The target is thioredoxin H4 from Arabidopsis thaliana.

Target sequence: MAAEEGQVIGCHTNDVWTVQLDKAKESNKLIVIDFTASWCPPCRMIAPIFNDLAKKFMSSAIFFKVDVDELQSVAKEFGVEAMPTFVFIKAGEVVDKLVGANKEDLQAKIVKHTGVTTA

Starting minibinder sequence: SGGFSEEEQIELVKRLLSLMNAKGDIKGIFKEEDLSEEDLKKQMRSYKVVAKENMKDDPETLKKLEKLLDDPKLFLRVMRKLVQ

Structure prediction before any mutation:
Amino acid sequence: MAAEEGQVIGCHTNDVWTVQLDKAKESNKLIVIDFTASWCPPCRMIAPIFNDLAKKFMSSAIFFKVDVDELQSVAKEFGVEAMPTFVFIKAGEVVDKLVGANKEDLQAKIVKHTGVTTA
Amino acid sequence: SGGFSEEEQIELVKRLLSLMNAKGDIKGIFKEEDLSEEDLKKQMRSYKVVAKENMKDDPETLKKLEKLLDDPKLFLRVMRKLVQ
């Protein structure tokens, strides 16, 4: 079942991840990936904020959530060593990375790479 | 021997929590009763990477925080004091 617009896309297998990422790259939107883990308290704290940002920026960005224990090879590919780590992809290329759970920096980087501000 | 004062330990962990934007909700991110030893070690390794990425301009404080994050018992003692 496809995620509703404005929702964070959770990918649980490499095959689904590859398909969903490739589809998102066709959209010309910013891609924001939340690399998370179940043992990570800061990840739980920032998750509601990430969900809210997905709604706020639904026309300009696509949001993913990847559990690093479920998709270890994906986390390794992106060089993720801390949780949360947010990876920003634009035009098929990684353009930014945020290591840690700083909500102000998270929103600022989305604004930077979409050019969209929320009032 | 060679340890940091209690006051300095508290300030180091407060600095870490500010990097995680968590100063105002320590109880929300620290629930000792749900924490396995393995999960604590994973958390502390992750916290070291966060500190390394975000404290490049303060290497002396980073060294001290890294030592604290190599000691799970000390880290837990400091976290317990902060949630009081």
């Amino acid at each position: 079942m496809a995620a509703e617009e404005g929702q964070v896309i959770g990918c649980h297998t490499n095959d689904v991840w590859t398909v969903q990422l490739d589809k998102a790259k066709e959209s010309n939107k910013l891609i924001v990936i939340d690399f998370t883990a179940s043992w990570c308290p800061p990840c739980r704290m920032i998750a509601p904020i990430f969900n809210d940002l997905a709604k706020k920026f639904m026309s300009s960005a696509i949001f993913f959530k990847v559990d690093v224990d479920e998709l270890q090879s994906v986390a390794k590919e992106f060089g993720v060593e801390a949780m949360p780590t947010f990876v920003f992809i634009k035009a098929g290329e990684v353009v930014d990375k945020l290591v840690g759970a700083n909500k102000e920096d998270l929103q600022a980087k989305i604004v930077k790479h979409t050019g969209v501000t929320t009032a | 021997s060679g340890g940091f004062s209690e006051e300095e330990q508290i300030e180091l962990v407060k600095r870490l929590l500010s990097l995680m934007n968590a100063k105002g909700d320590i109880k929300g991110i620290f629930k000792e009763e749900d924490l396995s030893e393995e999960d604590l070690k994973k958390q502390m390794r992750s916290y070291k990477v966060v500190a390394k990425e975000n404290m490049k301009d303060d290497p002396e404080t980073l060294k001290k925080l890294e030592k604290l994050l190599d000691d799970p018992k000390l880290f837990l003692r400091v976290m317990r004091k902060l949630v009081q």

Every structure and binding change described here is a computational prediction, not a measurement.

## Round 1: I29E

We begin with I29E on the binder, and predicted binding falls below that of the starting design, which stays as our template. In a binder loop, Ile29 rests against the target's Met45. Glutamate keeps that contact, reaches target Pro41, and forms a salt bridge and a backbone hydrogen bond with target Arg44. Burying a charge may cost more than these return, and binder Val50 also loses target Gly100.

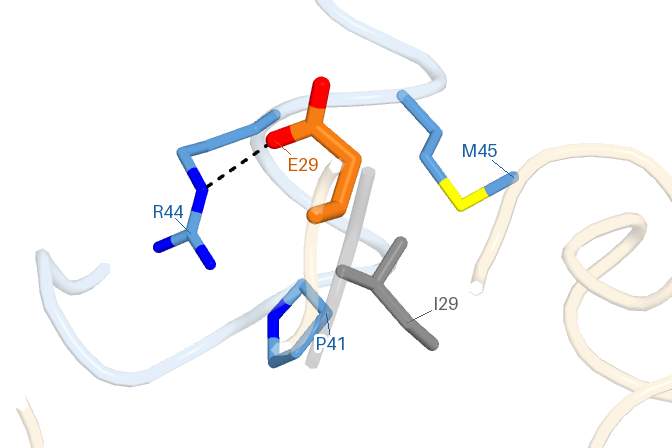
I29E near target Pro41, Arg44 and Met45 (blue), with the old side chain in gray, the new in orange, and the old binder laid onto the new pose. Here and below, any dashes link polar atoms that lie close in one sampled model; the text follows the consensus of the predictions, so the two can differ.

## Round 2: N21E

The predicted outcome of N21E is a complex about as stable as before. The binder's loop residue Asn21 touches target Lys103 and hydrogen-bonds to Glu104. Glutamate turns to target Ala101 and Asn102, bonding to the latter, but brings its negative charge near Glu104. Gains and losses plausibly cancel, and we keep the template.

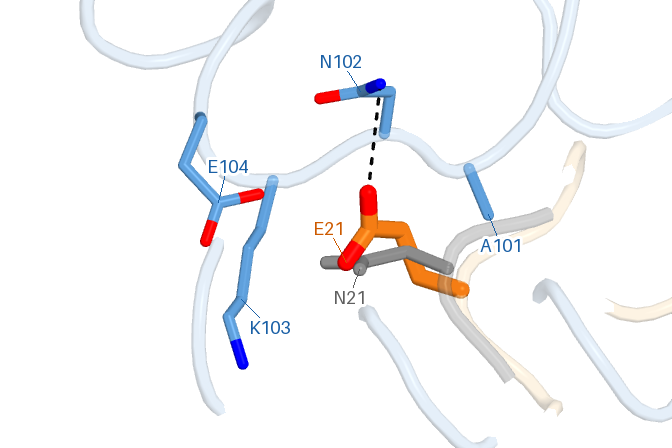
N21E beside target Ala101, Asn102, Lys103 and Glu104.

## Round 3: N21Q

Given N21Q, the binder will likely bind no differently. Glutamine also trades target Lys103 for Ala101 and Asn102, and hydrogen-bonds to both Asn102 and Glu104. Even without charge repulsion, that rearrangement seems to offer little, so Asn21 stays.

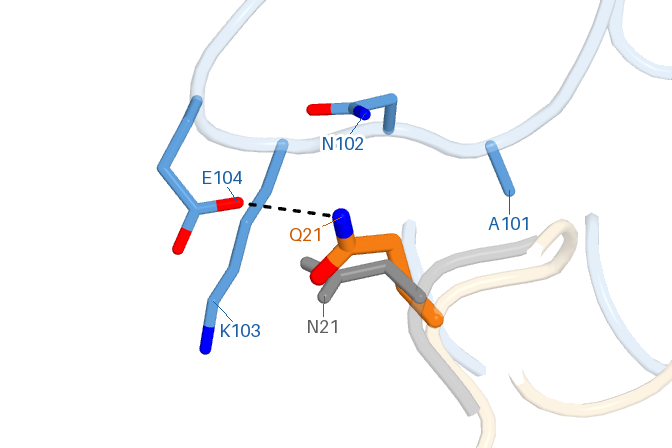
N21Q with the target stretch from Ala101 to Glu104.

## Round 4: M20H

In predicted binding, M20H is neither a gain nor a loss. Met20, in the binder's first helix, lies against target Pro42. Histidine preserves that contact and hydrogen-bonds to the backbone of target Ala101, while binder Asn21 bonds to that of target Lys103. These bonds may only replace ones made with water, and we keep methionine.

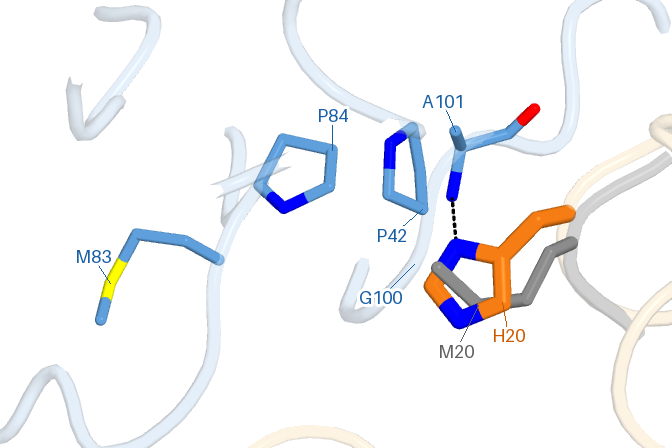
M20H among target Pro42, Met83, Pro84, Gly100 and Ala101.

## Round 5: I26T/I29Y/T61E

With I26T/I29Y/T61E in place, the binder is expected to hold the target more loosely. Neither loop position 26 nor position 61 in the third helix has a lasting target contact, before or after. Tyr29 keeps target Met45 and adds Pro42, but binder Val50 leaves target Gly100 and binder Asn54 loses its hydrogen bond to target Val99. Those losses may matter, though we cannot blame any one substitution. The template stands.

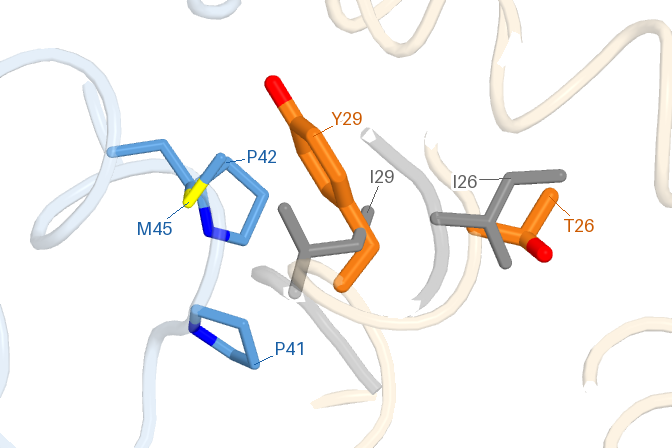
I29Y and I26T with target Pro41, Pro42 and Met45.

## Round 6: Q43M

Put Q43M on the binder, and computed binding drops relative to the template. Gln43, in the binder's second helix, fits against target Trp39 and Pro41 and hydrogen-bonds to the Trp39 backbone. Methionine cannot donate that bond and retains only the Trp39 packing. The binder's loop gains contacts, but its Val50 and Asn54 again lose theirs. The amide probably helps seat this helix, and we keep it.

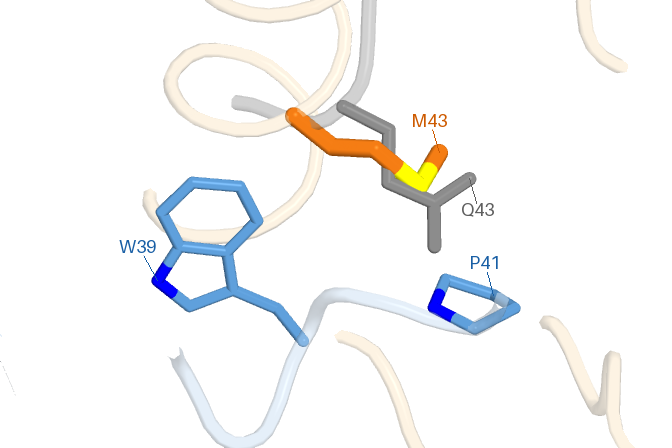
Q43M next to target Trp39 and Pro41.

## Round 7: N21W

The modelled effect of N21W is to destabilize the complex. Tryptophan abandons asparagine's partners, target Lys103 and Glu104, for the hydrophobic patch of Met45, Ile46 and Ile49. Nearby binder residues gain contacts too, so the contacts alone do not explain the decline. We stay with Asn21.

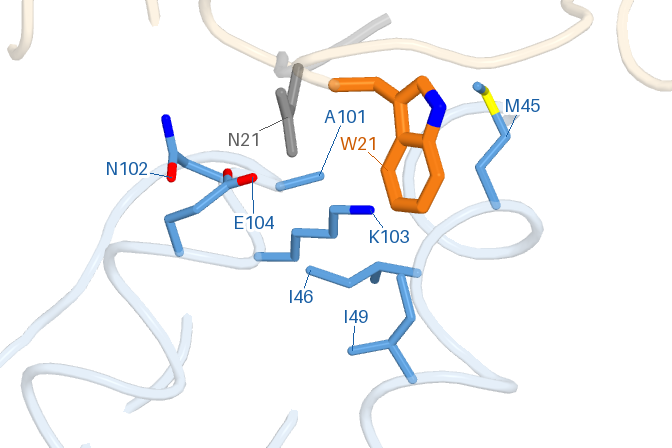
N21W with target Met45, Ile46, Ile49, Lys103 and Glu104.

## Round 8: V50T

If we give the binder V50T, it is predicted to bind better. Val50, in its second helix, sits against target Gly100, whereas threonine only grazes Ala82, Val99 and Gly100. A similarly sized, more polar side chain might suit this stretch of target backbone, but no new hydrogen bond appears to account for the gain. This variant becomes the template.

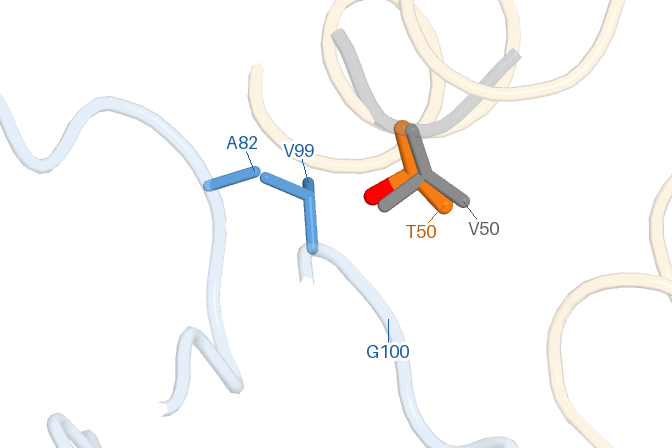
V50T near target Ala82, Val99 and Gly100.

## Round 9: K23N

For predicted binding, K23N is a slight improvement over the template. The binder's loop residue Lys23 has no regular partner, and asparagine merely brushes target Met45. Elsewhere, binder Leu19 gains a backbone-to-backbone hydrogen bond with target Ala101, while binder Ile29 loses a contact with target Pro41. The benefit may come indirectly, from the loop settling differently. We carry K23N forward.

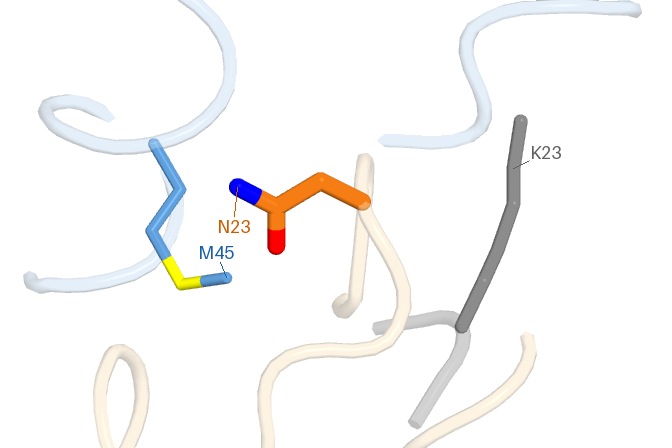
K23N near target Met45, with the old binder laid onto the new pose.

## Round 10: I26T

Once it carries I26T alone, the binder is expected to bind as before. Neither side chain at this loop position engages the target consistently. Binder Asn21 picks up target Ala101 and Lys103, and binder Asp25 meets target Met45, apparently to little effect. The template is unchanged.

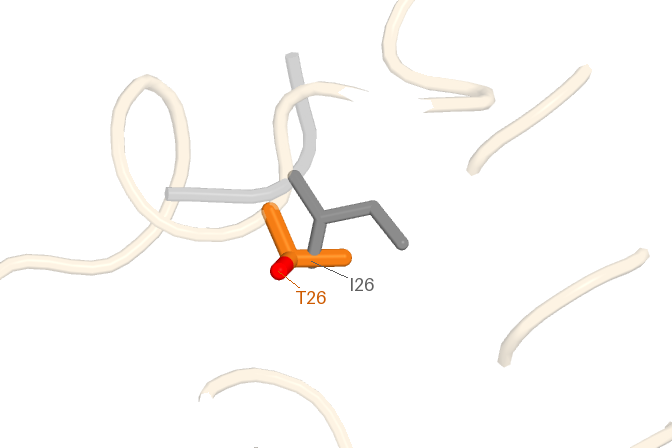
I26T, with no target residue close enough to be drawn.

## Round 11: V49Y

With V49Y on the binder, computed binding is flat. From the second helix, tyrosine leans on target Glu81 and Ala82 just as valine does. A few contacts form elsewhere, while binder Tyr47 loses target Pro42. There seems to be room for a ring here but no reward for it, so valine stays.

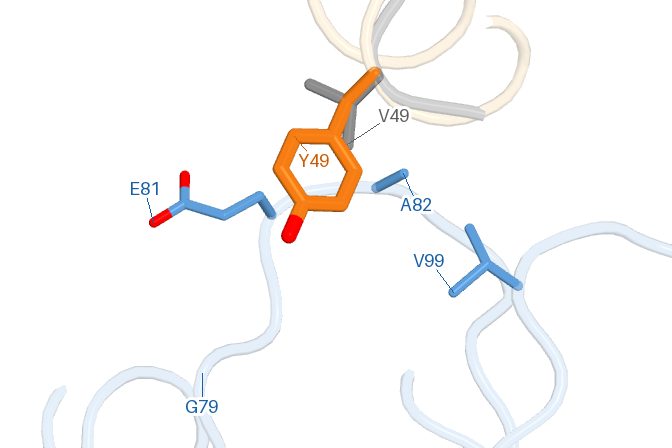
V49Y with target Gly79, Glu81, Ala82 and Val99.

## Round 12: E53K

The predicted outcome of E53K is a strongly destabilized complex. Both glutamate and lysine reach from the second helix to target Val99, and the shifts elsewhere, including binder Ile29 moving from target Met45 to Pro41, do not readily explain so large a drop. Reversing the charge may upset the wider electrostatics, although Glu53 shows no salt bridge to the target. We retain glutamate.

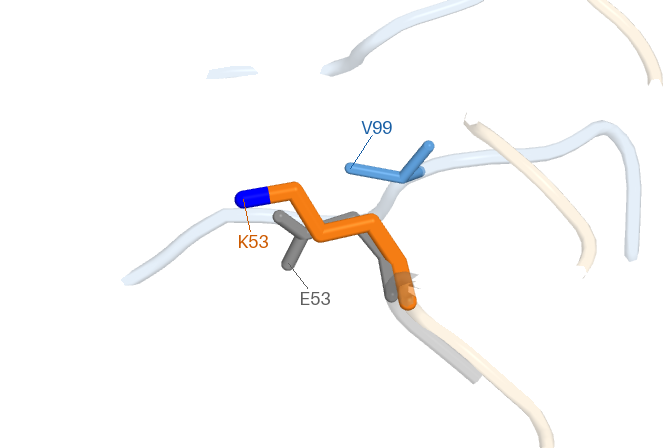
E53K beside target Val99.

## Round 13: I26T/I29Y/D39N

Given I26T/I29Y/D39N, the binder is expected to bind slightly better. Position 26 still has no stable partner, and second-helix Asn39 lies on target Trp39 as aspartate does. Where the template's Ile29 touches target Pro42 and Met45, tyrosine covers Pro41 and Met45 and makes a backbone hydrogen bond with Arg44. Binder Phe30 joins in at Pro41, and binder Lys31 meets Arg44 despite their like charges.

Two of these substitutions also appear in the weaker variant of round 5, so context seems to matter, and none earns the credit alone. All three enter the template.

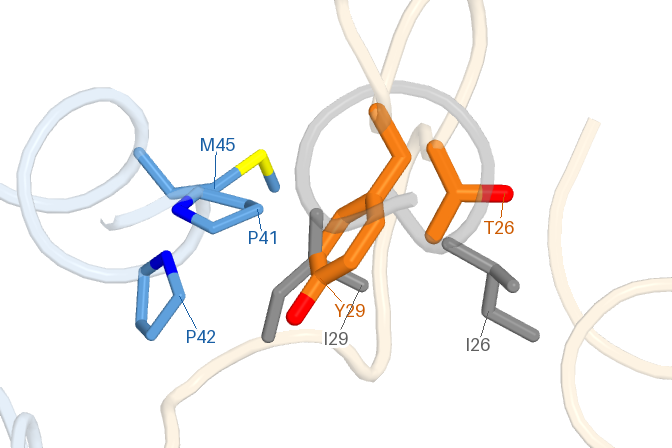
I29Y and I26T with target Pro41, Pro42 and Met45, the old binder laid onto the new pose.

## Round 14: T50V

In modelled binding, the reversal T50V is neither a step forward nor a step back. The template's Thr50 now rests on target Val99, while valine returns to Gly100, and binder Thr26 finds target Met45. Threonine's earlier advantage therefore appears to depend on the surrounding design, but it remains in the template.

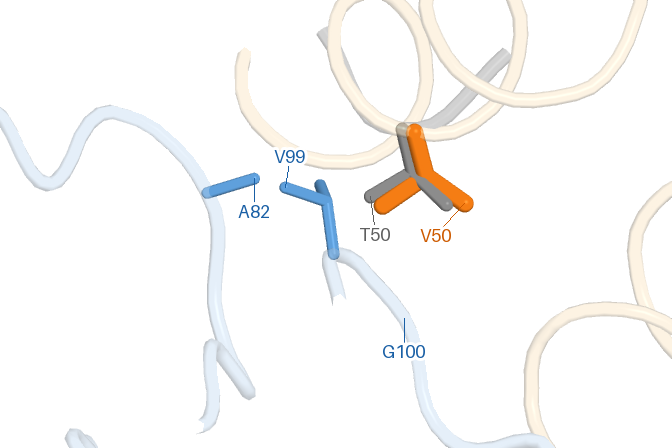
T50V beside target Ala82, Val99 and Gly100.

## Round 15: Y29M

Once Y29M is introduced, the binder is predicted to bind more loosely. Methionine keeps tyrosine's contacts with target Pro41, Arg44 and Met45 and adds Pro42. Binder Asn21 and Ala22 gain contacts, while binder Ser46 loses target Ala82. A broad, rigid ring may fit this surface better than a flexible chain in the present loop. Tyr29 stays.

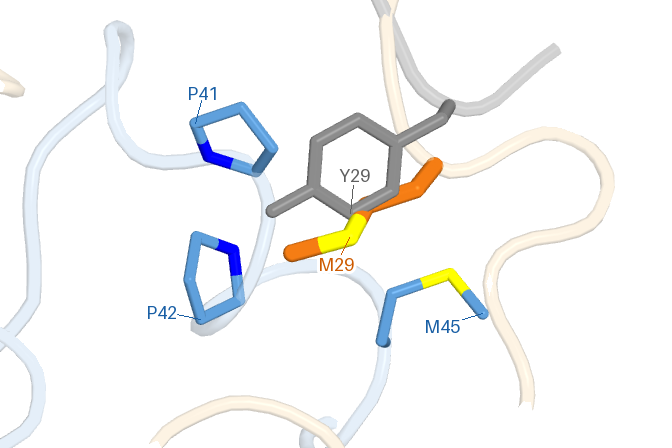
Y29M against target Pro41, Pro42 and Met45.

## Round 16: F4E/T50V/D70S

F4E/T50V/D70S on the binder leaves predicted binding level with the template. Position 4, near the amino terminus, and position 70, in the third helix, have no persistent target contact in either form. Valine again swaps target Val99 for Gly100, while binder Leu19 and Asn21 reach target Asn102 and Ile46, respectively. This echoes round 14, and we carry nothing forward.

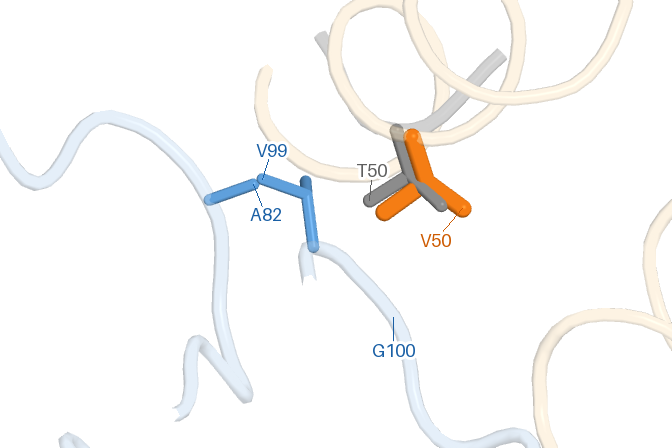
T50V with target Ala82, Val99 and Gly100.

## Round 17: N54F

The computed effect of N54F is to destabilize the complex severely. Asn54, in the binder's second helix, hydrogen-bonds to the backbone of target Val99. Phenylalanine touches that residue but cannot supply the bond. Despite new contacts elsewhere, binder Leu19, Ser46 and Tyr47 lose their links to target Ala101, Ala82 and Pro42, suggesting that asparagine helps position the wider interface. We keep it.

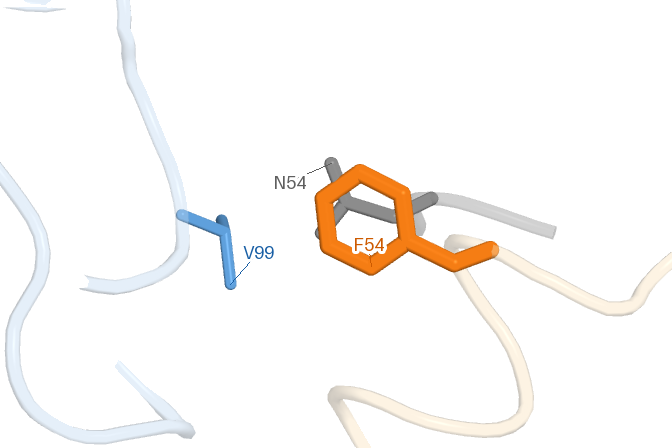
N54F next to target Val99.

## Round 18: Y29E/N39S/Y47F

If the binder receives Y29E/N39S/Y47F, it is predicted to bind far worse. In the loop, Glu29 keeps target Met45 and the backbone bond with Arg44 but gives up Pro41. In the second helix, Ser39 scarcely reaches target Trp39, and Phe47 loses tyrosine's hold on target Pro42. Binder Leu19 also loses its bond to target Ala101. Thinner packing at several sites is a plausible cause, though we cannot separate their shares. The template stands.

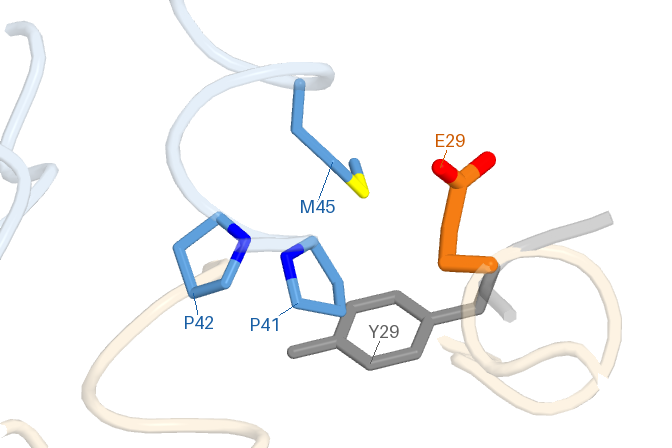
Y29E near target Pro41, Pro42 and Met45.

## The design and its target

Our best design is the template from round 13. It carries K23N/I26T/I29Y/D39N/V50T and is predicted to bind far better than the start, with a confidently modelled interface.

Final sequence: SGGFSEEEQIELVKRLLSLMNANGDTKGYFKEEDLSEENLKKQMRSYKVTAKENMKDDPETLKKLEKLLDDPKLFLRVMRKLVQ

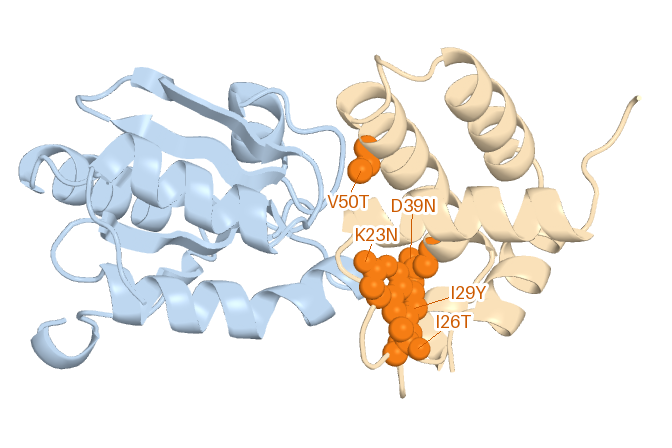
The whole final complex, with the target in pale blue, the binder in pale orange, and side chains that differ from the start as orange spheres.

So what does this target want? The predictions favor a helix that gathers binder Asn39, Lys42, Gln43 and Ser46 around target Trp39 and offers polar side chains to the target's backbone: Gln43 to Trp39, Ser46 to Met83 and Asn54 to Val99. Binder Met20 and Tyr47 cover target Pro42, while the backbone of binder Leu19 pairs with target Ala101.

In the final loop, they favor tyrosine at binder position 29, over target Pro41 and Met45. Position 49 accepts valine or tyrosine, and position 50 does well with a small branched residue, threonine matching or beating valine. They argue against glutamate at 29, tryptophan at 21 and especially lysine at 53, and against trading the hydrogen-bonding amides at 43 and 54 for hydrophobic side chains.